# Reading a minibinder's interface with a MarR-type protein

The starting design is a 76-residue helical minibinder that lays its second helix against an HTH marR-type domain-containing protein from the Bacteroidota/Chlorobiota group.

Target sequence: MNQTYSTCVAMERASDLFLSLHNLNAKLMKSMDAHLSMHGISFTEYHILHTLSEASNQTMSRIDLARSVELSASGVTRLIAPMEKLGMVKKEKHPRDARKSLVKLSDSGQRVLEDSSVTFNETSATLFVTLSETQQSKMNQLCARVKR

Starting binder: MSEKLRELFEKYVEVLKEEYAGKSESELSEEEREAAKRLAMRVAFMAMLQSGYKKPSKNKALLFALARQALEEVFQ

Co-folded model of the target and the binder:
């Protein structure tokens, strides 16, 4: 009886936490997308540019890029197409496998990333302004423990 | 606007025209309308950037004017 009650309460708390995190993320994403709009990109496109900038030779396969930004391969392909047409990224062929598509950050894409990163950092600071540095650090630590 | 900016803008507006070919503005859902506005902003931003503006987001008046013009050229 007491064990069953404690188990039910714990499951309800975890479910409430999941919903809270989902709702929080939805609100944060909406706000970030709105602020990044002056750069003509969404957060997802910012994330693509940032991920490419951190990669070796600023180049990644489409499959690796999709995995890194938590998108399907088709989702990345759909987003990359207009980014390439507008000169933000370049398509390249894999040197040893012509069937593999590589995506490389262009010089103009690097400049878009640098300009939009100011907006990203300022918006992030604003979104968490009601939390102290200690509270933000604690949240980061707690999030890292869940990834198990 | 500069000759280079005009040339790049006209080039990049073609990306927007291609994306929305055969569609009228009245046929767009709210989601499609927001996506068109975002692409138009990207057209304006990239044209300014590659024509020599170091930080197009700091020249909001021109940026928004070009994005509006891009939408008008596509949907008239």
């Amino acid at each position: 009886m007491n064990q069953t009650y404690s188990t039910c309460v714990a499951m309800e708390r975890a479910s409430d936490l999941f919903l809270s995190l989902h709702n929080l993320n939805a609100k944060l994403m909406k706000s970030m997308d709105a602020h990044l709009s002056m750069h003509g990109i969404s957060f997802t496109e910012y994330h693509i540019l940032h991920t490419l900038s951190e990669a070796s030779n600023q180049t990644m396969s489409r499959i690796d890029l999709a995995r890194s930004v938590e998108l399907s391969a088709s989702g990345v392909t759909r987003l990359i197409a207009p980014m390439e047409k507008l000169g933000m990224v370049k398509k390249e062929k894999h040197p040893r496998d012509a069937r593999k598509s590589l995506v490389k950050l262009s010089d103009s894409g690097q400049r878009v990333l640098e300009d939009s990163s100011v907006t990203f950092n300022e918006t992030s600071a604003t979104l968490f302004v009601t939390l102290s540095e200690t509270q933000q650090s604690k949240m980061n630590q707690l999030c890292a423990r869940v990834k198990r | 606007m500069s000759e280079k900016l005009r040339e790049l803008f006209e080039k990049y507006v073609e990306v927007l025209k291609e994306e929305y070919a055969g569609k009228s503005e009245s046929e767009l859902s709210e989601e499609e309308r927001e996506a068109a506005k975002r692409l138009a902003m990207r057209v304006a931003f990239m044209a300014m950037l590659q024509s020599g503006y170091k930080k197009p987001s700091k020249n909001k008046a021109l940026l928004f004017a070009l994005a509006r013009q891009a939408l008008e050229e596509v949907f008239q």

The binder's second helix spans the target's Met38 to Glu45 stretch, its Leu86 and Met88, and its helix bearing Ser108, Arg111 and Val112. The binder's first helix meets target Lys85 and Leu86, and a binder loop reaches target Asp115.

All structures and binding outcomes here are computed, and none has been checked by experiment. Each variant mutates the running best binder, initially the starting design, and is compared with it.

## 1. Positions 26 and 39

Problem: Glutamate goes in place of Ser26, a loop residue with no steady target contact, and phenylalanine in place of Leu39, which grazes target Leu86 from helix 2. Is this variant predicted to bind more strongly?

Solution: Yes, much more strongly, and it becomes the running best. Phe39 packs against target Pro82 and Leu86, while Glu26 makes no steady contact. The ring plausibly covers this nonpolar patch better, though the two mutations are not separated here.

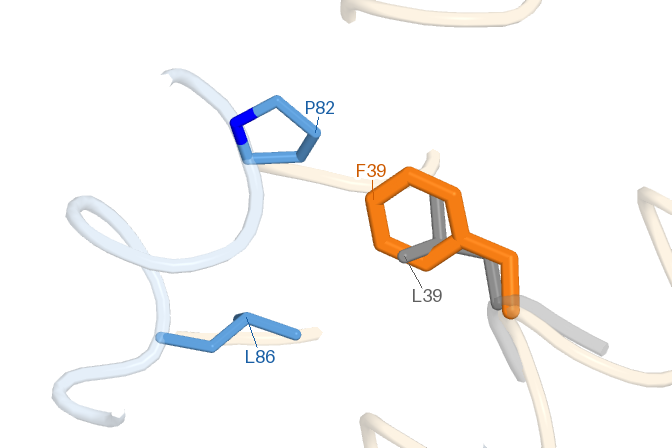
Phenylalanine in place of Leu39 near target Pro82 and Leu86, with the old side chain gray, the new one orange and target residues blue. Throughout, dashed lines are the polar contacts of just the one model drawn; a bond that most other predictions lack is treated as absent in the text.

## 2. Position 19

Problem: Glu19, in helix 1, has no steady target contact. Would methionine in its place change predicted binding?

Solution: Yes, it is predicted to weaken, so Glu19 stays. Met19 makes no steady contact either, but binder Phe39 loses its packing on target Leu86, suggesting an indirect effect.

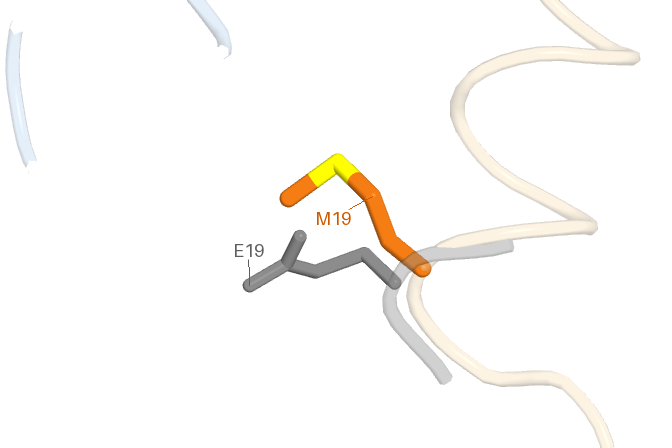
Methionine in place of Glu19, with no target residue close enough to draw.

## 3. Position 50

Problem: Gln50, in helix 2, packs against and hydrogen-bonds to target Ser108. Would histidine in its place tighten or loosen the modelled grip?

Solution: Loosen it, so Gln50 stays. His50 keeps both interactions, but the backbone of binder Tyr53 loses a hydrogen bond to target Arg111. The stiffer ring may shift the adjoining loop.

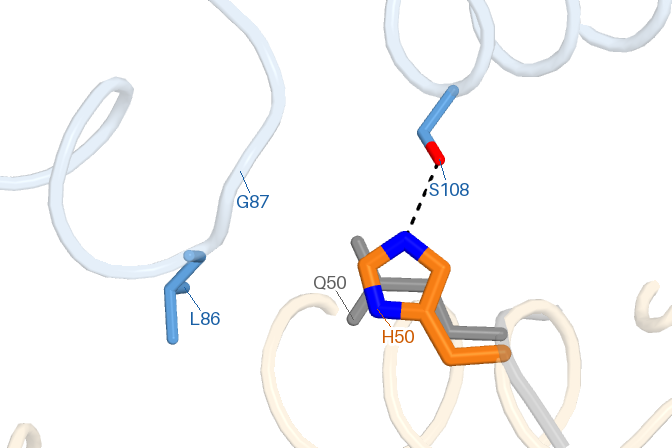
Histidine in place of Gln50, near target Leu86, Gly87 and Ser108.

## 4. Positions 7 and 60

Problem: Lysine goes in place of Glu7, in helix 1 without steady target contact, and proline in place of Lys60, which brushes target Met38 from helix 3. Is binding predicted to strengthen?

Solution: No, it appears weaker, and both are dropped. Neither new residue contacts the target steadily. Proline could disturb helix 3, but the charge reversal may also matter.

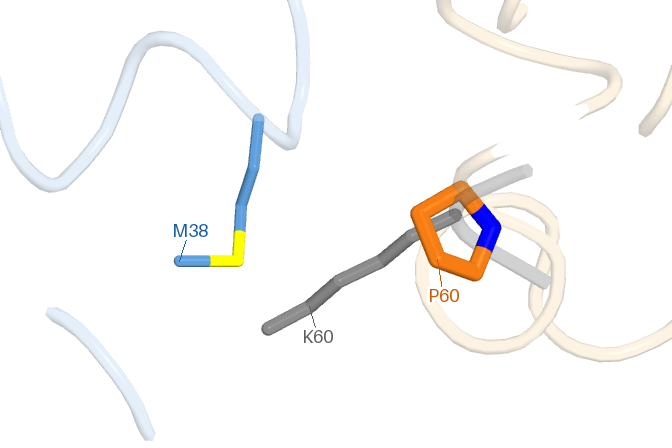
Proline in place of Lys60, near target Met38.

## 5. Positions 30 and 46

Problem: In helix 2, lysine goes in place of Glu30, which has no steady target contact, and arginine in place of Met46, which rests on target Leu86, Met88 and Val112. Would predicted binding differ?

Solution: Yes, it is far weaker, and neither is kept. The model no longer places the binder with confidence. Forcing a charge into a hydrophobic patch is the likely cause, although Lys30 could contribute.

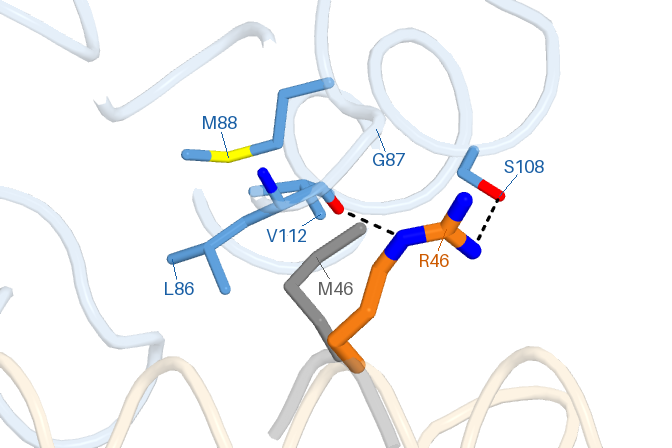
Arginine in place of Met46, near target Leu86, Met88 and Val112.

## 6. Position 16

Problem: Leu16, in helix 1, makes no steady target contact. Would methionine in its place tighten or loosen the predicted grip?

Solution: Tighten it, giving a new running best. Met16 also lacks steady target contact, so the contacts do not explain the gain.

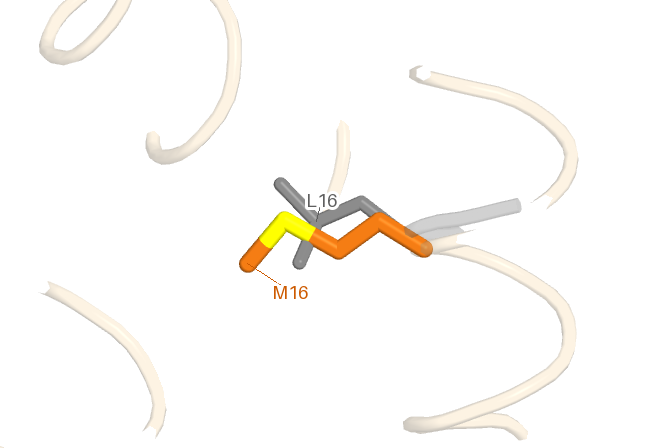
Methionine in place of Leu16, with no target residue within drawing range.

## 7. Position 45

Problem: Phe45, in helix 2, packs on target His39 and Val112. Is the variant with tyrosine in its place predicted to bind more strongly?

Solution: Yes, it appears stronger and becomes the running best. Tyr45 retains the packing and hydrogen-bonds to target Asp115, while binder Gln50 gains a hydrogen bond to the backbone of target Leu86. The hydroxyl seems to add a polar link without sacrificing the ring's fit.

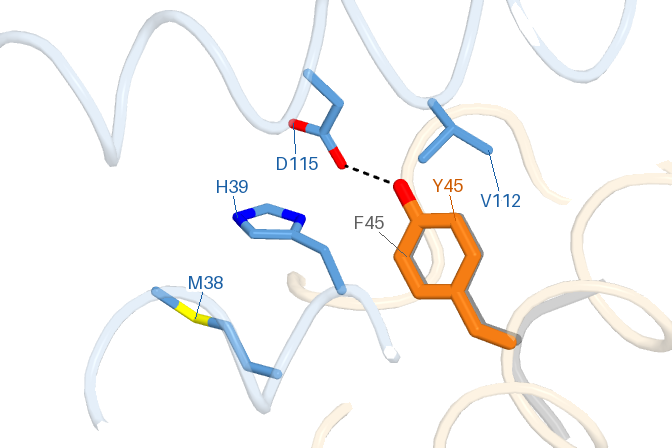
Tyrosine in place of Phe45, near target His39, Val112 and Asp115.

## 8. Positions 42 and 63

Problem: Arg42, in helix 2, forms a salt bridge with target Glu45, hydrogen-bonds to the target's Gly40 backbone, and packs on both and on target Leu86 and Met88. Leu63, in helix 3, grazes target Met38. Would aspartate in place of Arg42 and glutamine in place of Leu63 alter predicted binding?

Solution: Yes, it weakens sharply, and both are discarded. No reliable binding arrangement emerges. Aspartate is short and would probably repel target Glu45, though Gln63 may share the blame.

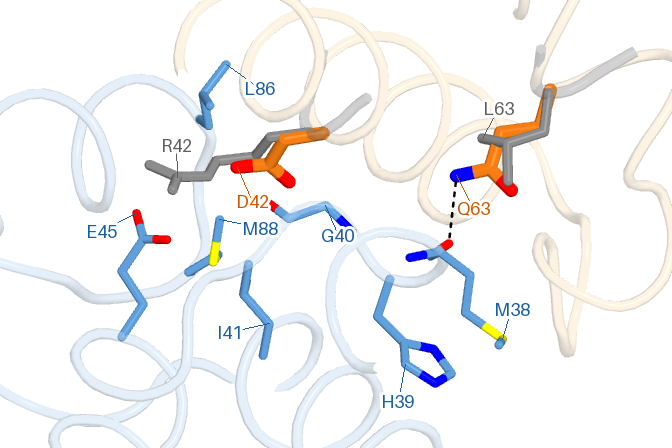
Aspartate in place of Arg42 and glutamine in place of Leu63, near target Met38, Gly40, Glu45, Leu86 and Met88.

## 9. Position 39

Problem: Phe39 lies against target Pro82 and Leu86. Would valine in its place tighten or loosen the modelled grip?

Solution: Loosen it, so Phe39 stays. Val39 has no steady target contact, binder Glu18 loses its salt bridge to target Lys85, and binder Arg42 stops packing on target Glu45. Valine is probably too short to reach the patch.

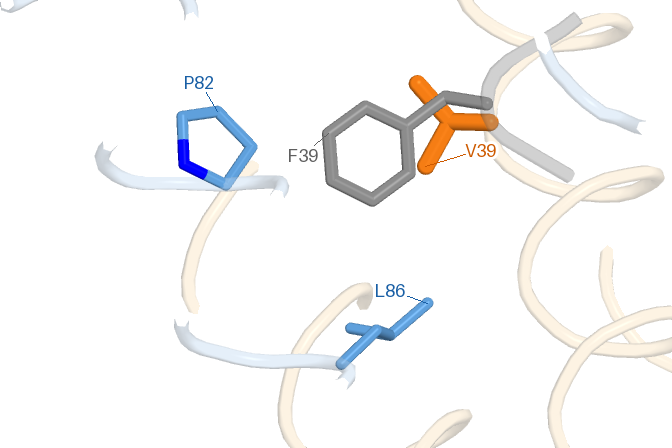
Valine in place of Phe39, near target Pro82 and Leu86.

## 10. Position 12

Problem: Tyr12, in helix 1, packs on target Leu86 and hydrogen-bonds to its backbone. Is leucine in its place predicted to strengthen binding?

Solution: No, binding appears much weaker, and Tyr12 stays. Leu12 still packs there but cannot make the hydrogen bond. Binder Glu18 also lets go of target Lys85, and binder Gln50 of target Ser108. Nonpolar contact alone seems insufficient.

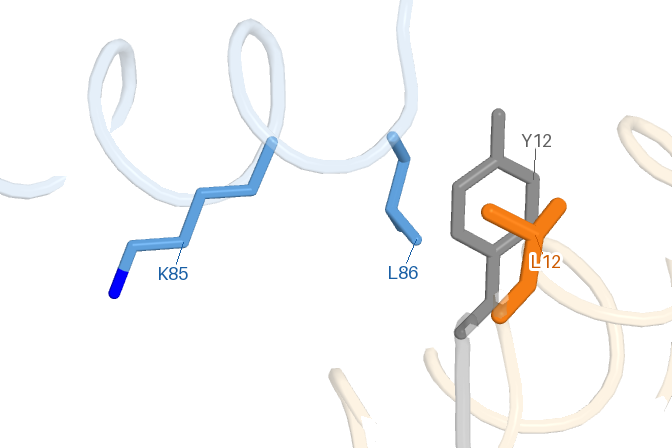
Leucine in place of Tyr12, near target Lys85 and Leu86.

## 11. Positions 38 and 45

Problem: Proline goes in place of Arg38, which packs on target Ile41 and Ser42 from helix 2, and arginine in place of Tyr45, which contacts target His39, Val112 and Asp115. Would predicted binding differ?

Solution: Yes, it is far weaker, so neither is retained. Pro38 touches target Ser37 instead. Arg45 keeps target His39 and hydrogen-bonds to the target's Met38 backbone, but loses target Val112 and Asp115. Neighboring contacts shift too. A proline-strained helix, the missing ring, or both could be responsible.

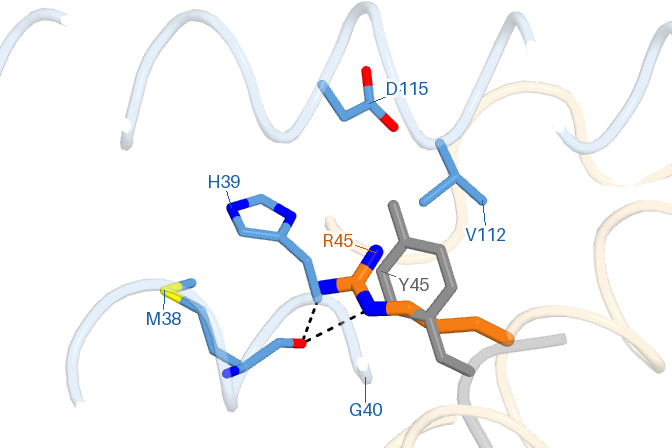
Arginine in place of Tyr45, near target Met38, His39, Val112 and Asp115.

## 12. Position 49

Problem: Leu49, in helix 2, sits against target Ser108 and Arg111. Would phenylalanine in its place tighten or loosen the predicted grip?

Solution: Loosen it greatly, so Leu49 stays. Phe49 keeps target Arg111 but trades target Ser108 for Val112. Binder Arg42 stops packing on target Glu45, and binder Gln50 loses its bond to target Leu86. The bulky ring may push the helix out of position.

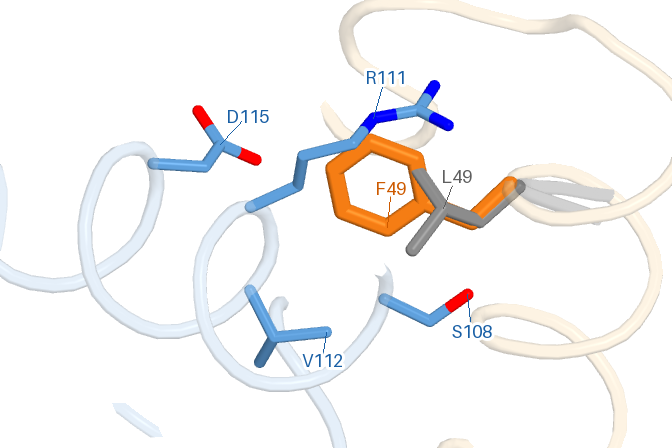
Phenylalanine in place of Leu49, near target Ser108, Arg111 and Val112.

## 13. Position 12

Problem: Tyr12 offers target Leu86 both packing and a backbone hydrogen bond. Is the variant with arginine in its place predicted to bind more strongly?

Solution: No, it appears weaker and is set aside. Arg12 keeps only the packing. Binder Glu18 loses its salt bridge to target Lys85, and binder Gln50 its bond to target Leu86. Arginine can donate hydrogen bonds but apparently lacks tyrosine's geometry here.

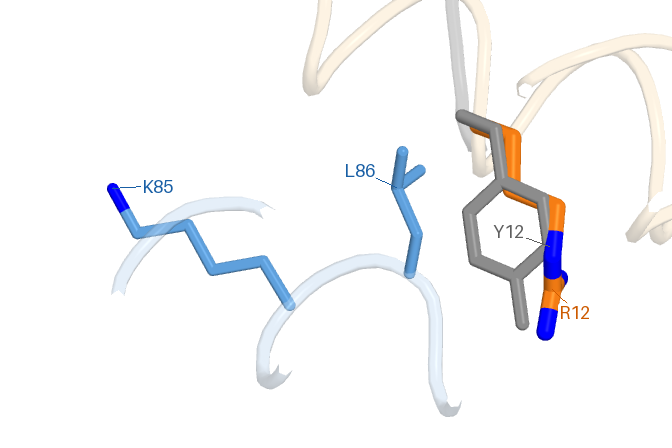
Arginine in place of Tyr12, near target Lys85 and Leu86.

## 14. Position 42

Problem: Arg42 combines packing with polar links to target Gly40 and Glu45. Would phenylalanine in its place change predicted binding?

Solution: Yes, it becomes much weaker, so Arg42 stays. Phe42 packs on target Gly40, Pro82, Met83, Leu86 and Met88 but makes neither polar link, and binder Glu18, Arg38 and Met46 each lose a contact. Broad nonpolar packing seems a poor trade for arginine's charged tip.

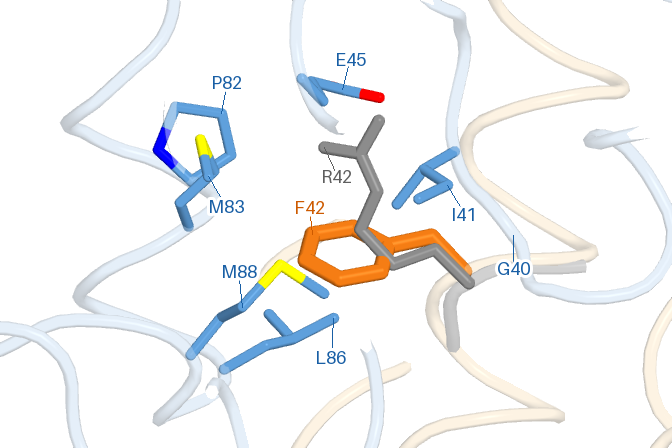
Phenylalanine in place of Arg42, near target Gly40, Glu45, Pro82, Met83, Leu86 and Met88.

## 15. Position 42

Problem: Arg42 pairs with target Glu45 and bonds to the target's Gly40 backbone. Would tyrosine in its place tighten or loosen the modelled grip?

Solution: Loosen it considerably, and Arg42 stays. Tyr42 hydrogen-bonds to target Glu45 and packs on it and on target Gly40, Ile41, Leu86 and Met88. The salt bridge and backbone bond vanish, however, and binder Met46 and Gln50 lose contacts. A neutral hydroxyl apparently cannot stand in for arginine.

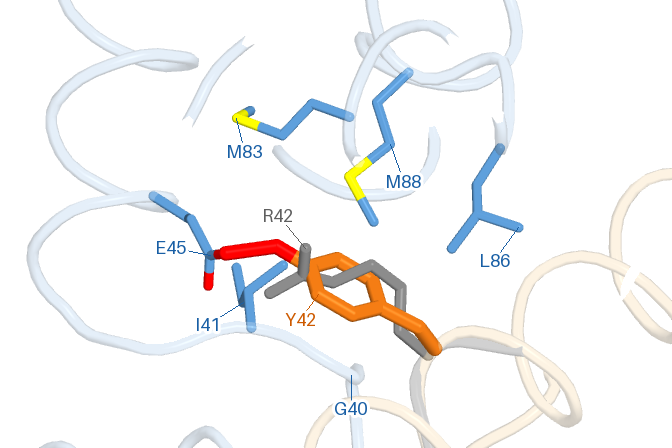
Tyrosine in place of Arg42, near target Gly40, Ile41, Glu45, Leu86 and Met88.

## 16. Position 54

Problem: Lys54, in a loop, has no steady target contact. Is arginine in its place predicted to strengthen binding?

Solution: No, it appears comparable, and the running best stands. Arg54 just brushes target Asp115, while binder Ser57 loses its hydrogen bond to that residue. The changes may simply offset each other.

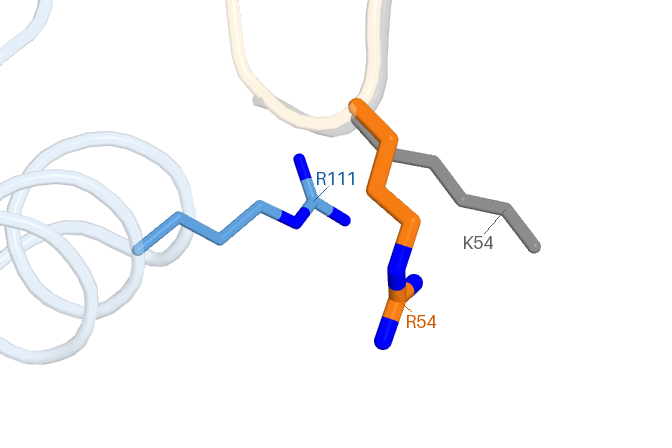
Arginine in place of Lys54, near target Arg111.

## 17. Positions 46 and 49

Problem: Leucine goes in place of Met46, which packs on target Leu86, Met88 and Val112, and methionine in place of Leu49, which packs on target Ser108 and Arg111. Would predicted binding differ?

Solution: Yes, it is weaker, and neither is kept. Contact with target Val112 passes from Leu46 to Met49. Binder Tyr45 and Lys54 gain contacts, but binder Ser57 loses its bond to target Asp115. The swapped shapes may fit less well, though neither mutation can be singled out.

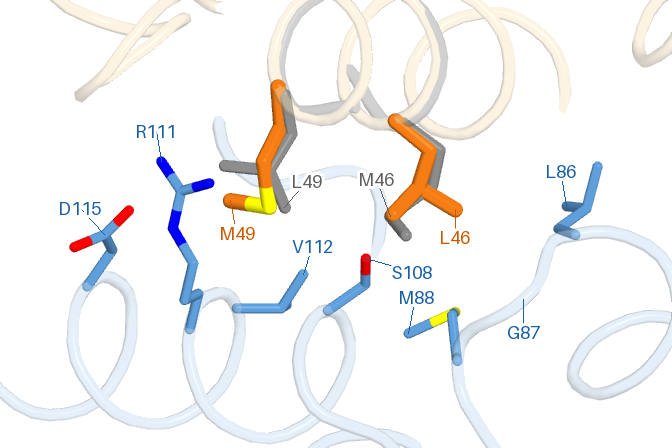
Leucine in place of Met46 and methionine in place of Leu49, near target Leu86, Met88, Ser108, Arg111 and Val112.

## What this target wants

The best design overall is variant 7, carrying Met16, Glu26, Phe39 and Tyr45. Its modelled interface is confident, and its predicted binding is far stronger than the starting design's.

Final binder: MSEKLRELFEKYVEVMKEEYAGKSEEELSEEEREAAKRFAMRVAYMAMLQSGYKKPSKNKALLFALARQALEEVFQ

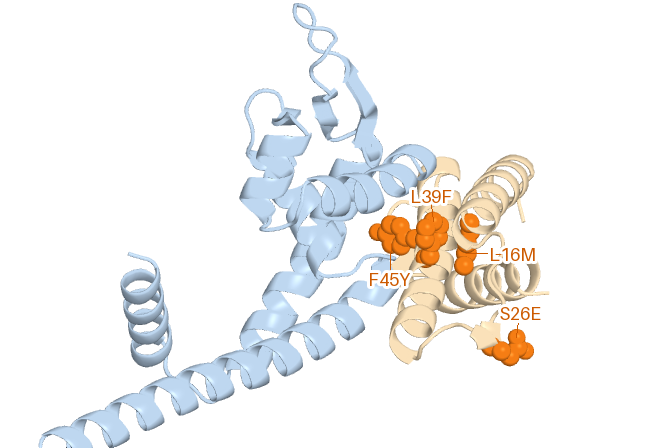
The whole final complex, with the target pale blue, the binder pale orange and side chains that differ from the start as orange spheres.

The predictions favor an interface carried by the binder's second helix. Position 42 wants arginine, which links target Glu45 and Gly40 while packing on target Leu86 and Met88. Position 39 favors a large hydrophobic ring over target Pro82 and Leu86, and position 45 a tyrosine that packs on target His39 and Val112 and bonds to target Asp115. Methionine at 46, leucine at 49 and glutamine at 50 fare best among the options tried. In the first helix, Tyr12 holds target Leu86, and the salt bridge from binder Glu18 to target Lys85 disappears in several variants predicted to bind more weakly. Met16 is favored for reasons the contacts leave open.

The predictions argue against aromatic rings at binder positions 42 and 49, a small side chain at 39, and giving up tyrosine's hydrogen bond at 12. On the less certain evidence of paired mutations, they also disfavor negative charge at 42, positive charge at 45 or 46, and proline in the helices.